# Editing a minibinder against a Cytophagales HEAT repeat protein

How can a small helical protein grip a surface that mixes greasy side chains with charges of both signs? The site on this target, a HEAT repeat domain-containing protein from Cytophagales, sets tryptophans, leucines and a methionine among acidic and basic residues. A partner has to cover nonpolar surface while leaving the charged groups access to water or a countercharge. All structures and binding outcomes here come from computation, and none has been measured.

Target sequence: MHTLKDTHHIQNGVKNFPMSKVAELKKQFESNDWKIRLKASDELAAIGTVESLSFLRDQLESEDNWIRNAAVLGLMETRKQQFFKAIVDRISELGFHEEIGTMVYALKNFDCSNELLFICKLYLNGNAEVQMSTSTILAEQKFRVTEDELLSTLQLLNEHELKTEDFKIKYELIKK

Starting binder: MTRKEFFERMRDTREAMIENGVDKEFIDEFEKQYFRIDGGPGDMSEEEYERKMDELLDEFERRFEEWLRR

Here is the predicted structure of the unmutated complex.
């Protein structure tokens, strides 16, 4: 009769040659030393397993902006679009009075084409750090907007005496 | 200078670089270095953090001035 410990050596079918590596990097990510934390984030993102990337994504929920920032700097290097919603949702949850500049910067590495109004709101309500990143996104990406989204965006910009041309916004209309 | 003043200078310098046709890779390097400092000073004192931010901005302003002289 095999003991239960024999089954404990099987971990989701993935070999754990980097098990101590990923576990070690998670511990290094908890360091109060920024250089160590950021390097760990970079390495976790480069390993790119479900475990390493899920760990970084979960760190976006931290109440500590330095933890959130280190995590998103790693996630943005992956350019994996599945993390875009998590980043956007966390920015929206935190709001403009929180330290969101690094997470907004990270959006530059993702497809923002469906979020024109959100990016414009960030620009209009954000500090210079947020404005620097959002102005680049607005100028460099092409947005896909419904008529309702376009009208809402135009109204928002007009309330600030601005137009899409001021940001060099490129867009195409889509159906709902 | 204040953090607010620093961000405004960064944005304005970046916009000037873009207007003058500075390579996107140069601008991206500047932003990357900044966000990797601002993203977490950790044990760094506020004074050390501010000094590093000043040094970064001074370095990129100097490099931009050199670019303009070409």
């Amino acid at each position: 009769m095999h003991t239960l410990k024999d089954t404990h050596h099987i971990q989701n079918g993935v070999k754990n040659f980097p098990m101590s590596k990923v576990a070690e990097l998670k511990k290094q990510f908890e360091s109060n030393d920024w250089k160590i934390r950021l390097k760990a984030s970079d390495e976790l993102a480069a390993i790119g397993t479900v475990e390493s990337l899920s760990f970084l994504r979960d760190q976006l929920e931290s109440e500590d902006n330095w933890i959130r920032n280190a995590a998103v700097l790693g996630l943005m290097e992956t350019r994996k679009q599945q993390f875009f919603k998590a980043i956007v949702d966390r920015i929206s949850e935190l709001g403009f009075h929180e330290e969101i500049g690094t997470m907004v910067y990270a959006l530059k590495n993702f497809d923002c084409s469906n979020e024109l109004l959100f990016i414009c709101k960030l620009y209009l309500n954000g500090n210079a750090e947020v404005q620097m990143s959002t102005s680049t996104i607005l100028a460099e990406q092409k947005f896909r907007v419904t008529e309702d989204e376009l009208l809402s965006t135009l109204q928002l910009l007009n309330e600030h005496e601005l137009k899409t041309e001021d940001f060099k916004i490129k867009y195409e209309l889509i159906k709902k | 200078m204040t953090r607010k003043e620093f961000f405004e200078r960064m944005r304005d310098t970046r916009e000037a670089m873009i207007e003058n046709g500075v390579d996107k890779e140069f601008i991206d390097e500047f932003e990357k270095q900044y966000f990797r400092i601002d993203g977490g000073p950790g044990d760094m004192s506020e004074e050390e953090y501010e000094r590093k931010m000043d040094e970064l901005l001074d370095e990129f302003e100097r490099r931009f001035e050199e670019w303009l002289r070409r």

The binder has 70 residues. At the start, its first helix lies against target A128, E129 and M132, while its second runs from target E140 past Y105 to L38, W34 and W66. Each variant is built from the best design so far, called the baseline, and compared with it. Edits always refer to binder residues.

## 1. R3K

With R3K, the binder may well bind the target much as before. In helix 1, the arginine only grazes target E99 and E129, whereas the lysine forms salt bridges with both. Meanwhile, binder Y34 loses its hydrogen bond to E129, so the new ion pairs may simply offset that loss. The baseline stays.

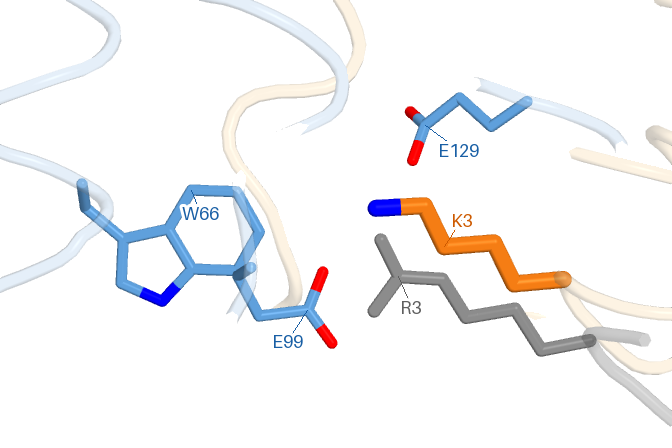
R3K near target W66, E99 and E129, with the old side chain in gray, the new one in orange and target residues in blue. These views use one predicted model apiece and draw its polar contacts as dashes; the text counts only contacts that most of the models share.

## 2. E8L

For the E8L variant, binding probably deteriorates. Glutamate and leucine alike only brush target A128 from helix 1, so the added hydrophobic surface finds little to cover. Binder R14 moves away from the like-charged target K108, which should not hurt. The contacts leave the decline unexplained, and E8 stays.

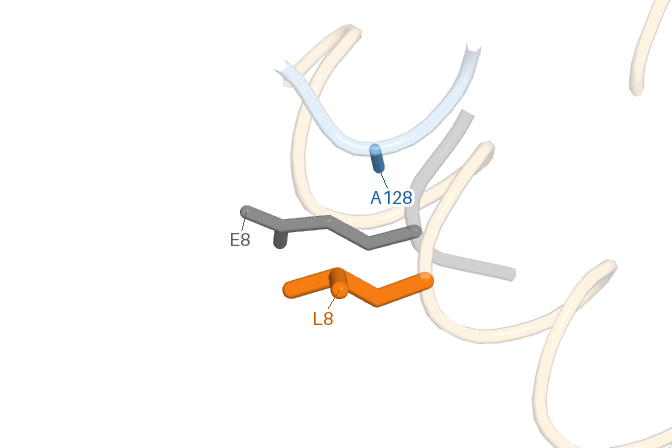
E8L beside target A128.

## 3. K52N

K52N is predicted to be a large gain for binding. The helix 3 lysine has no lasting target contact, and the asparagine only skims target W34. Elsewhere, binder M44 settles against W34 and binder K32 pairs with target E77. Hydrogen bonds disappear between binder R11 and target Q131, binder Y34 and target E129, and the binder R36 backbone and target W34.

The benefit seems indirect. Removing a positive charge near target K35, R37 and K39 may let this end of the binder sit more comfortably. This variant becomes the baseline.

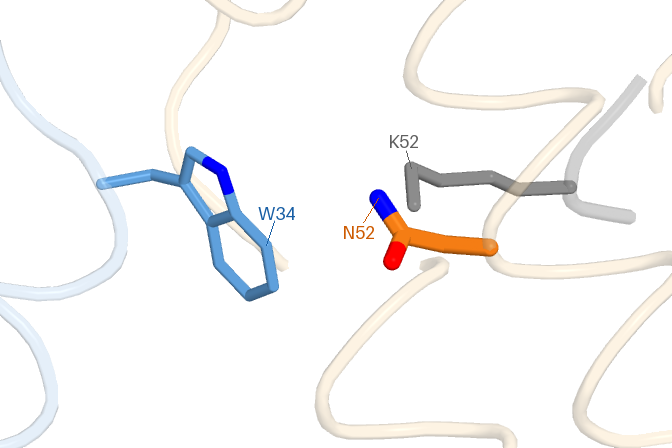
K52N beside target W34.

## 4. M10F, G40S and D43T

The verdict on M10F, G40S and D43T together: probably a better binder. In helix 1, F10 rests on target M132 as the methionine did, now offering an aromatic ring to the sulfur-bearing side chain. In helix 2, S40 lies against target W34, which the glycine hardly reached. T43 gives up the aspartate's hydrogen bond to the target D33 backbone and most of its contact with target N32.

Binder D28 also gains a salt bridge to target K108, although binder K24 approaches that same positive charge. No single edit can take the credit, and all three are carried forward.

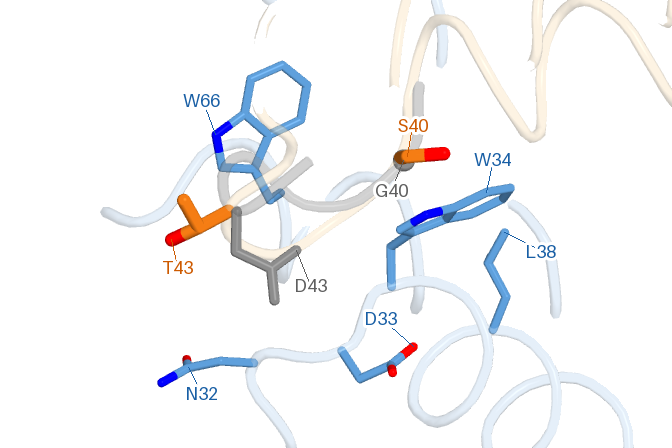
D43T and G40S among target N32, D33, W34, L38 and W66.

## 5. N52Q

The N52Q form is expected to perform on a par with the baseline. The longer glutamine leans on target W34, where asparagine only brushes W34 and K35. Both amides serve, consistent with the idea that losing the lysine matters more than this contact. N52 stays.

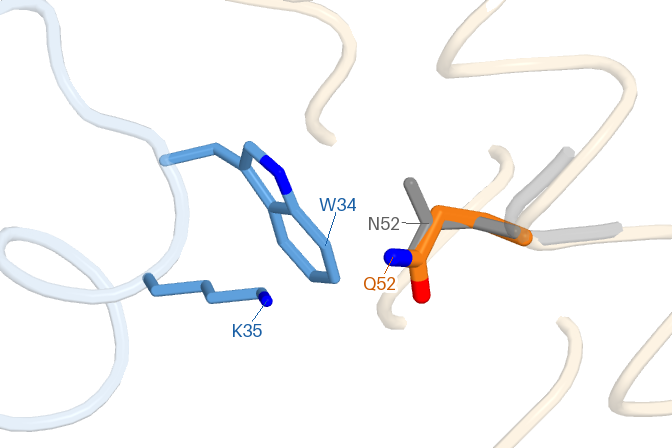
N52Q near target W34 and K35.

## 6. F10L, R36E and S40R

With F10L, R36E and S40R, the binder may well bind far less avidly. L10 still meets target M132, but binder F7 leaves target A128, and binder R14 and F35 leave M132. In helix 2, E36 loses the arginine's salt bridge to target D42 and its close fit against L38. R40 only grazes target W34 and W66.

New contacts, including a salt bridge from binder R3 to target E129, apparently fail to compensate. Reversing the charge that faces D42 is a plausible cause, though it is not tested alone. The baseline stays.

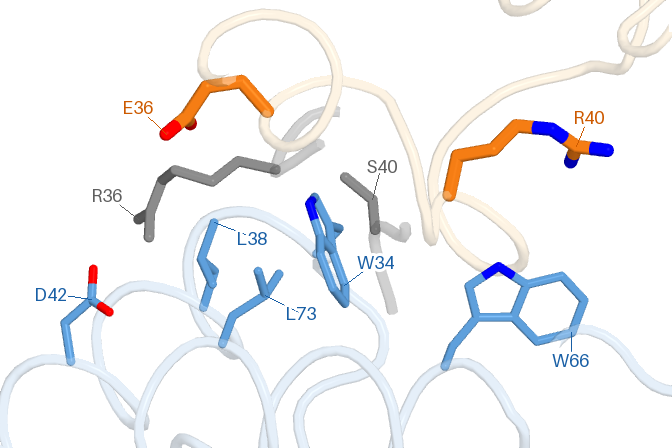
R36E and S40R among target W34, L38, D42, W66 and L73.

## 7. R3N

For the R3N variant, binding probably persists about unchanged. Neither residue holds a steady target contact here. The binder P41 backbone gains a hydrogen bond to target R37, while binder S40 leaves target W34 and binder K24 and D28 leave target K108. With arginine, lysine and asparagine faring alike, position 3 looks undemanding. R3 stays.

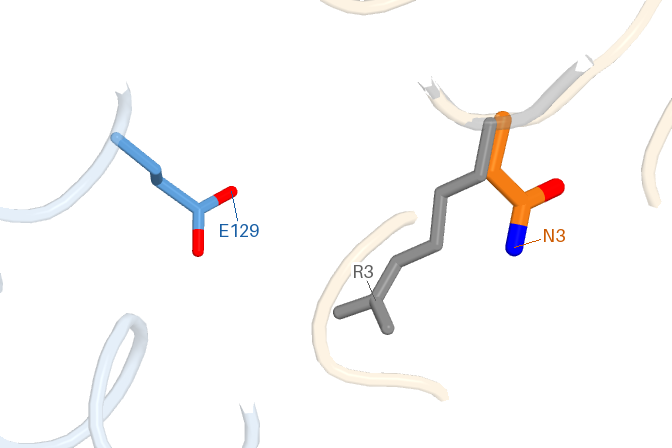
R3N with target E129.

## 8. R11M

R11M is a predicted loss for binding. Either side chain reaches target M132 from helix 1, but in the variant binder F7 no longer does. Methionine seems a natural partner for methionine, yet it may disturb the neighboring ring or suit a partly exposed position poorly. R11 stays.

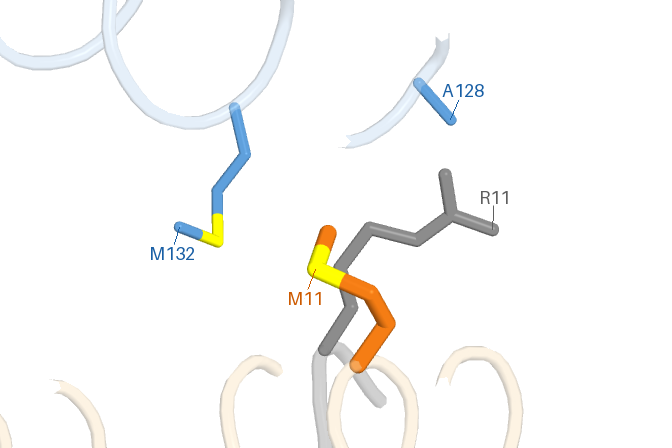
R11M near target A128 and M132.

## 9. S40A

The reading for S40A: probably a neutral change. Alanine exchanges the serine's contact with target W34 for contacts with target L38 and A70, and binder F35 picks up target T102. The hydroxyl appears dispensable, with either small side chain finding a surface to rest on. S40 stays.

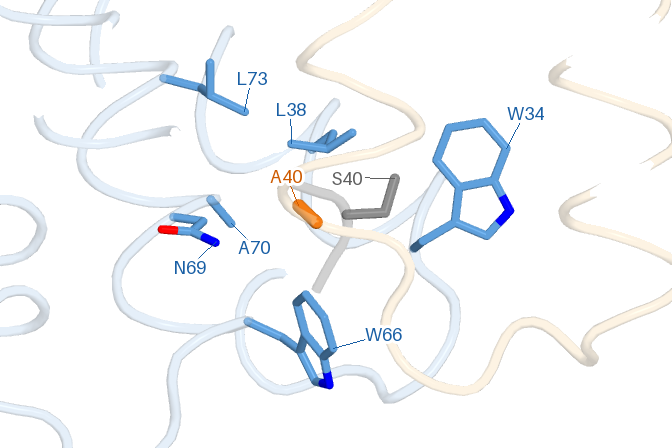
S40A among target W34, L38, W66, N69, A70 and L73.

## 10. Y34F, F35S and R36S

The form carrying Y34F, F35S and R36S is predicted to perform far worse than the baseline. Its placement on the target is too uncertain for new contacts to be described.

In the baseline's helix 2, Y34 only skims target E129, but F35 covers target Y105, E129 and M132, and R36 lies on target L38 while pairing with D42. Serines can supply neither the broad ring nor the long positive side chain. Those losses are the likely explanation, although the edits cannot be separated. None is kept.

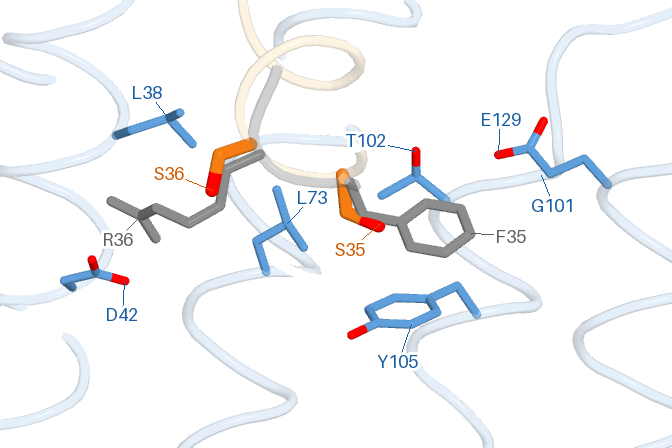
F35S and R36S with target L38, D42, L73, G101, T102, Y105 and E129.

## 11. F7Y

With F7Y, the binder may well bind the target less avidly. Tyrosine keeps the phenylalanine's contacts with target A128, E129 and M132 and adds a hydrogen bond to the A128 backbone. The binder K32 backbone also bonds to target Y105, but binder R11 loses M132. The hydroxyl may cost more in lost hydration and disturbed packing than its bond repays. F7 stays.

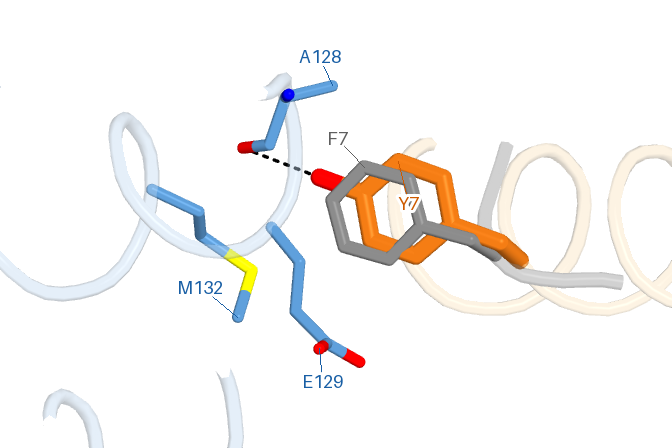
F7Y against target A128, E129 and M132.

## 12. R36F, I37Y and S40L

For the variant combining R36F, I37Y and S40L, binding probably deteriorates sharply. F36 lies on target W34 and L38 but cannot pair with D42. Y37 loses the isoleucine's hold on target W34, and L40 meets W66 instead of W34.

The whole binder shifts. Its K32 now reaches target D42 and L73, and its E31 bonds to target Y105. However, binder R11 leaves target M132, binder K24 leaves target E140, and the binder G39 backbone loses its hydrogen bond to target N69. The combined bulk may be too much for this stretch of helix 2. The baseline stays.

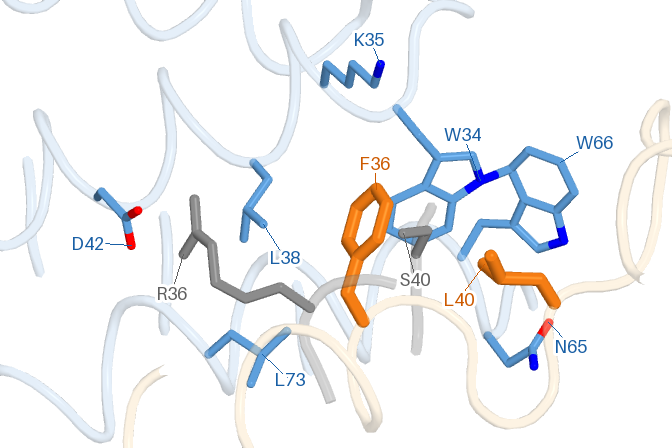
R36F and S40L among target W34, K35, L38, D42, N65, W66 and L73.

## 13. R11Q

R11Q is predicted to be roughly binding-neutral. Glutamine keeps the contact with target M132, and binder T43 gains one with target W66. Set beside R11M, this suggests that position 11 prefers a polar tip but needs no positive charge. R11 stays.

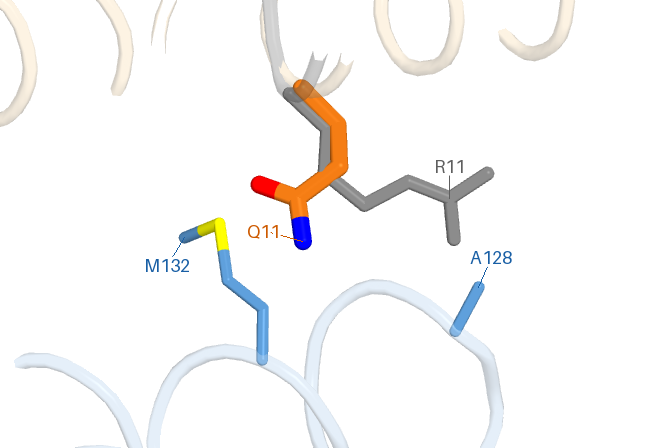
R11Q near target A128 and M132.

## 14. E31D

The assessment of E31D: probably little change. Although shorter, aspartate still lies against target Y105 and pairs with target K108 from helix 2. Binder D28 comes near the like-charged target E140 without evident cost. Either acid seems to reach far enough, and E31 stays.

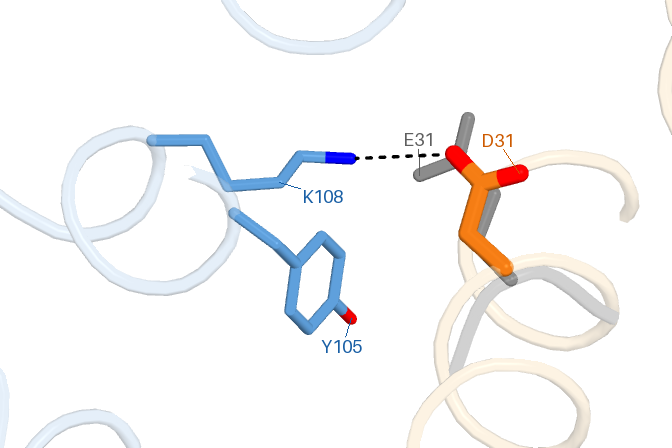
E31D beside target Y105 and K108.

## 15. P41A

The P41A form is expected to outperform the baseline. Alanine rests on target W66 just as proline does, and binder T43 now joins it. That extra contact also appears with the neutral R11Q, so it is unlikely to be the whole explanation. Replacing proline frees the backbone and restores an amide hydrogen, which may help the end of helix 2 settle. The edit is kept.

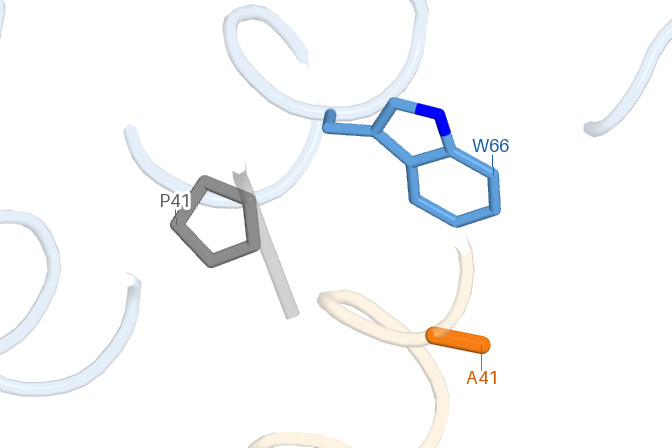
P41A beside target W66, with the old binder laid onto the new pose.

## The resulting design

The best design carries M10F, G40S, P41A, D43T and K52N. It is predicted to bind far better than the starting design, with a confidently modelled interface.

Final binder: MTRKEFFERFRDTREAMIENGVDKEFIDEFEKQYFRIDGSAGTMSEEEYERNMDELLDEFERRFEEWLRR

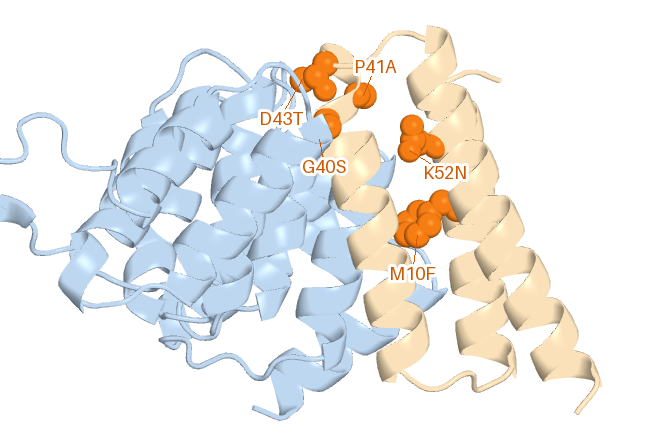
The whole final complex, with the target in pale blue, the binder in pale orange and side chains that differ from the start as orange spheres.

## What this target wants from a binder

The predictions favor nonpolar cover at both ends of the site. Binder F7, F10 and F35 gather around target M132, helped by R11 and R14, whose long side chains end in polar groups. At the other end, binder I37, S40, M44 and N52 meet target W34, while A41 and T43 meet W66. Small residues suit position 40, alanine is preferred to proline at 41, and a neutral amide is preferred to lysine at 52.

The favored design also matches charges. Binder R36 pairs with target D42, binder K32 with target E77, binder K24 with target E140, and binder D28 and E31 with target K108. Either acid serves at 31, and position 3 tolerates both basic residues and asparagine.

The predictions argue against tyrosine at 7, leucine at 8 and methionine at 11. They also discourage replacing F35 or R36 and adding bulk at 37 or 40, although those edits appear only in combinations. Above all, they favor preserving the packing already in place, since an added hydrogen bond or salt bridge does not by itself improve predicted binding.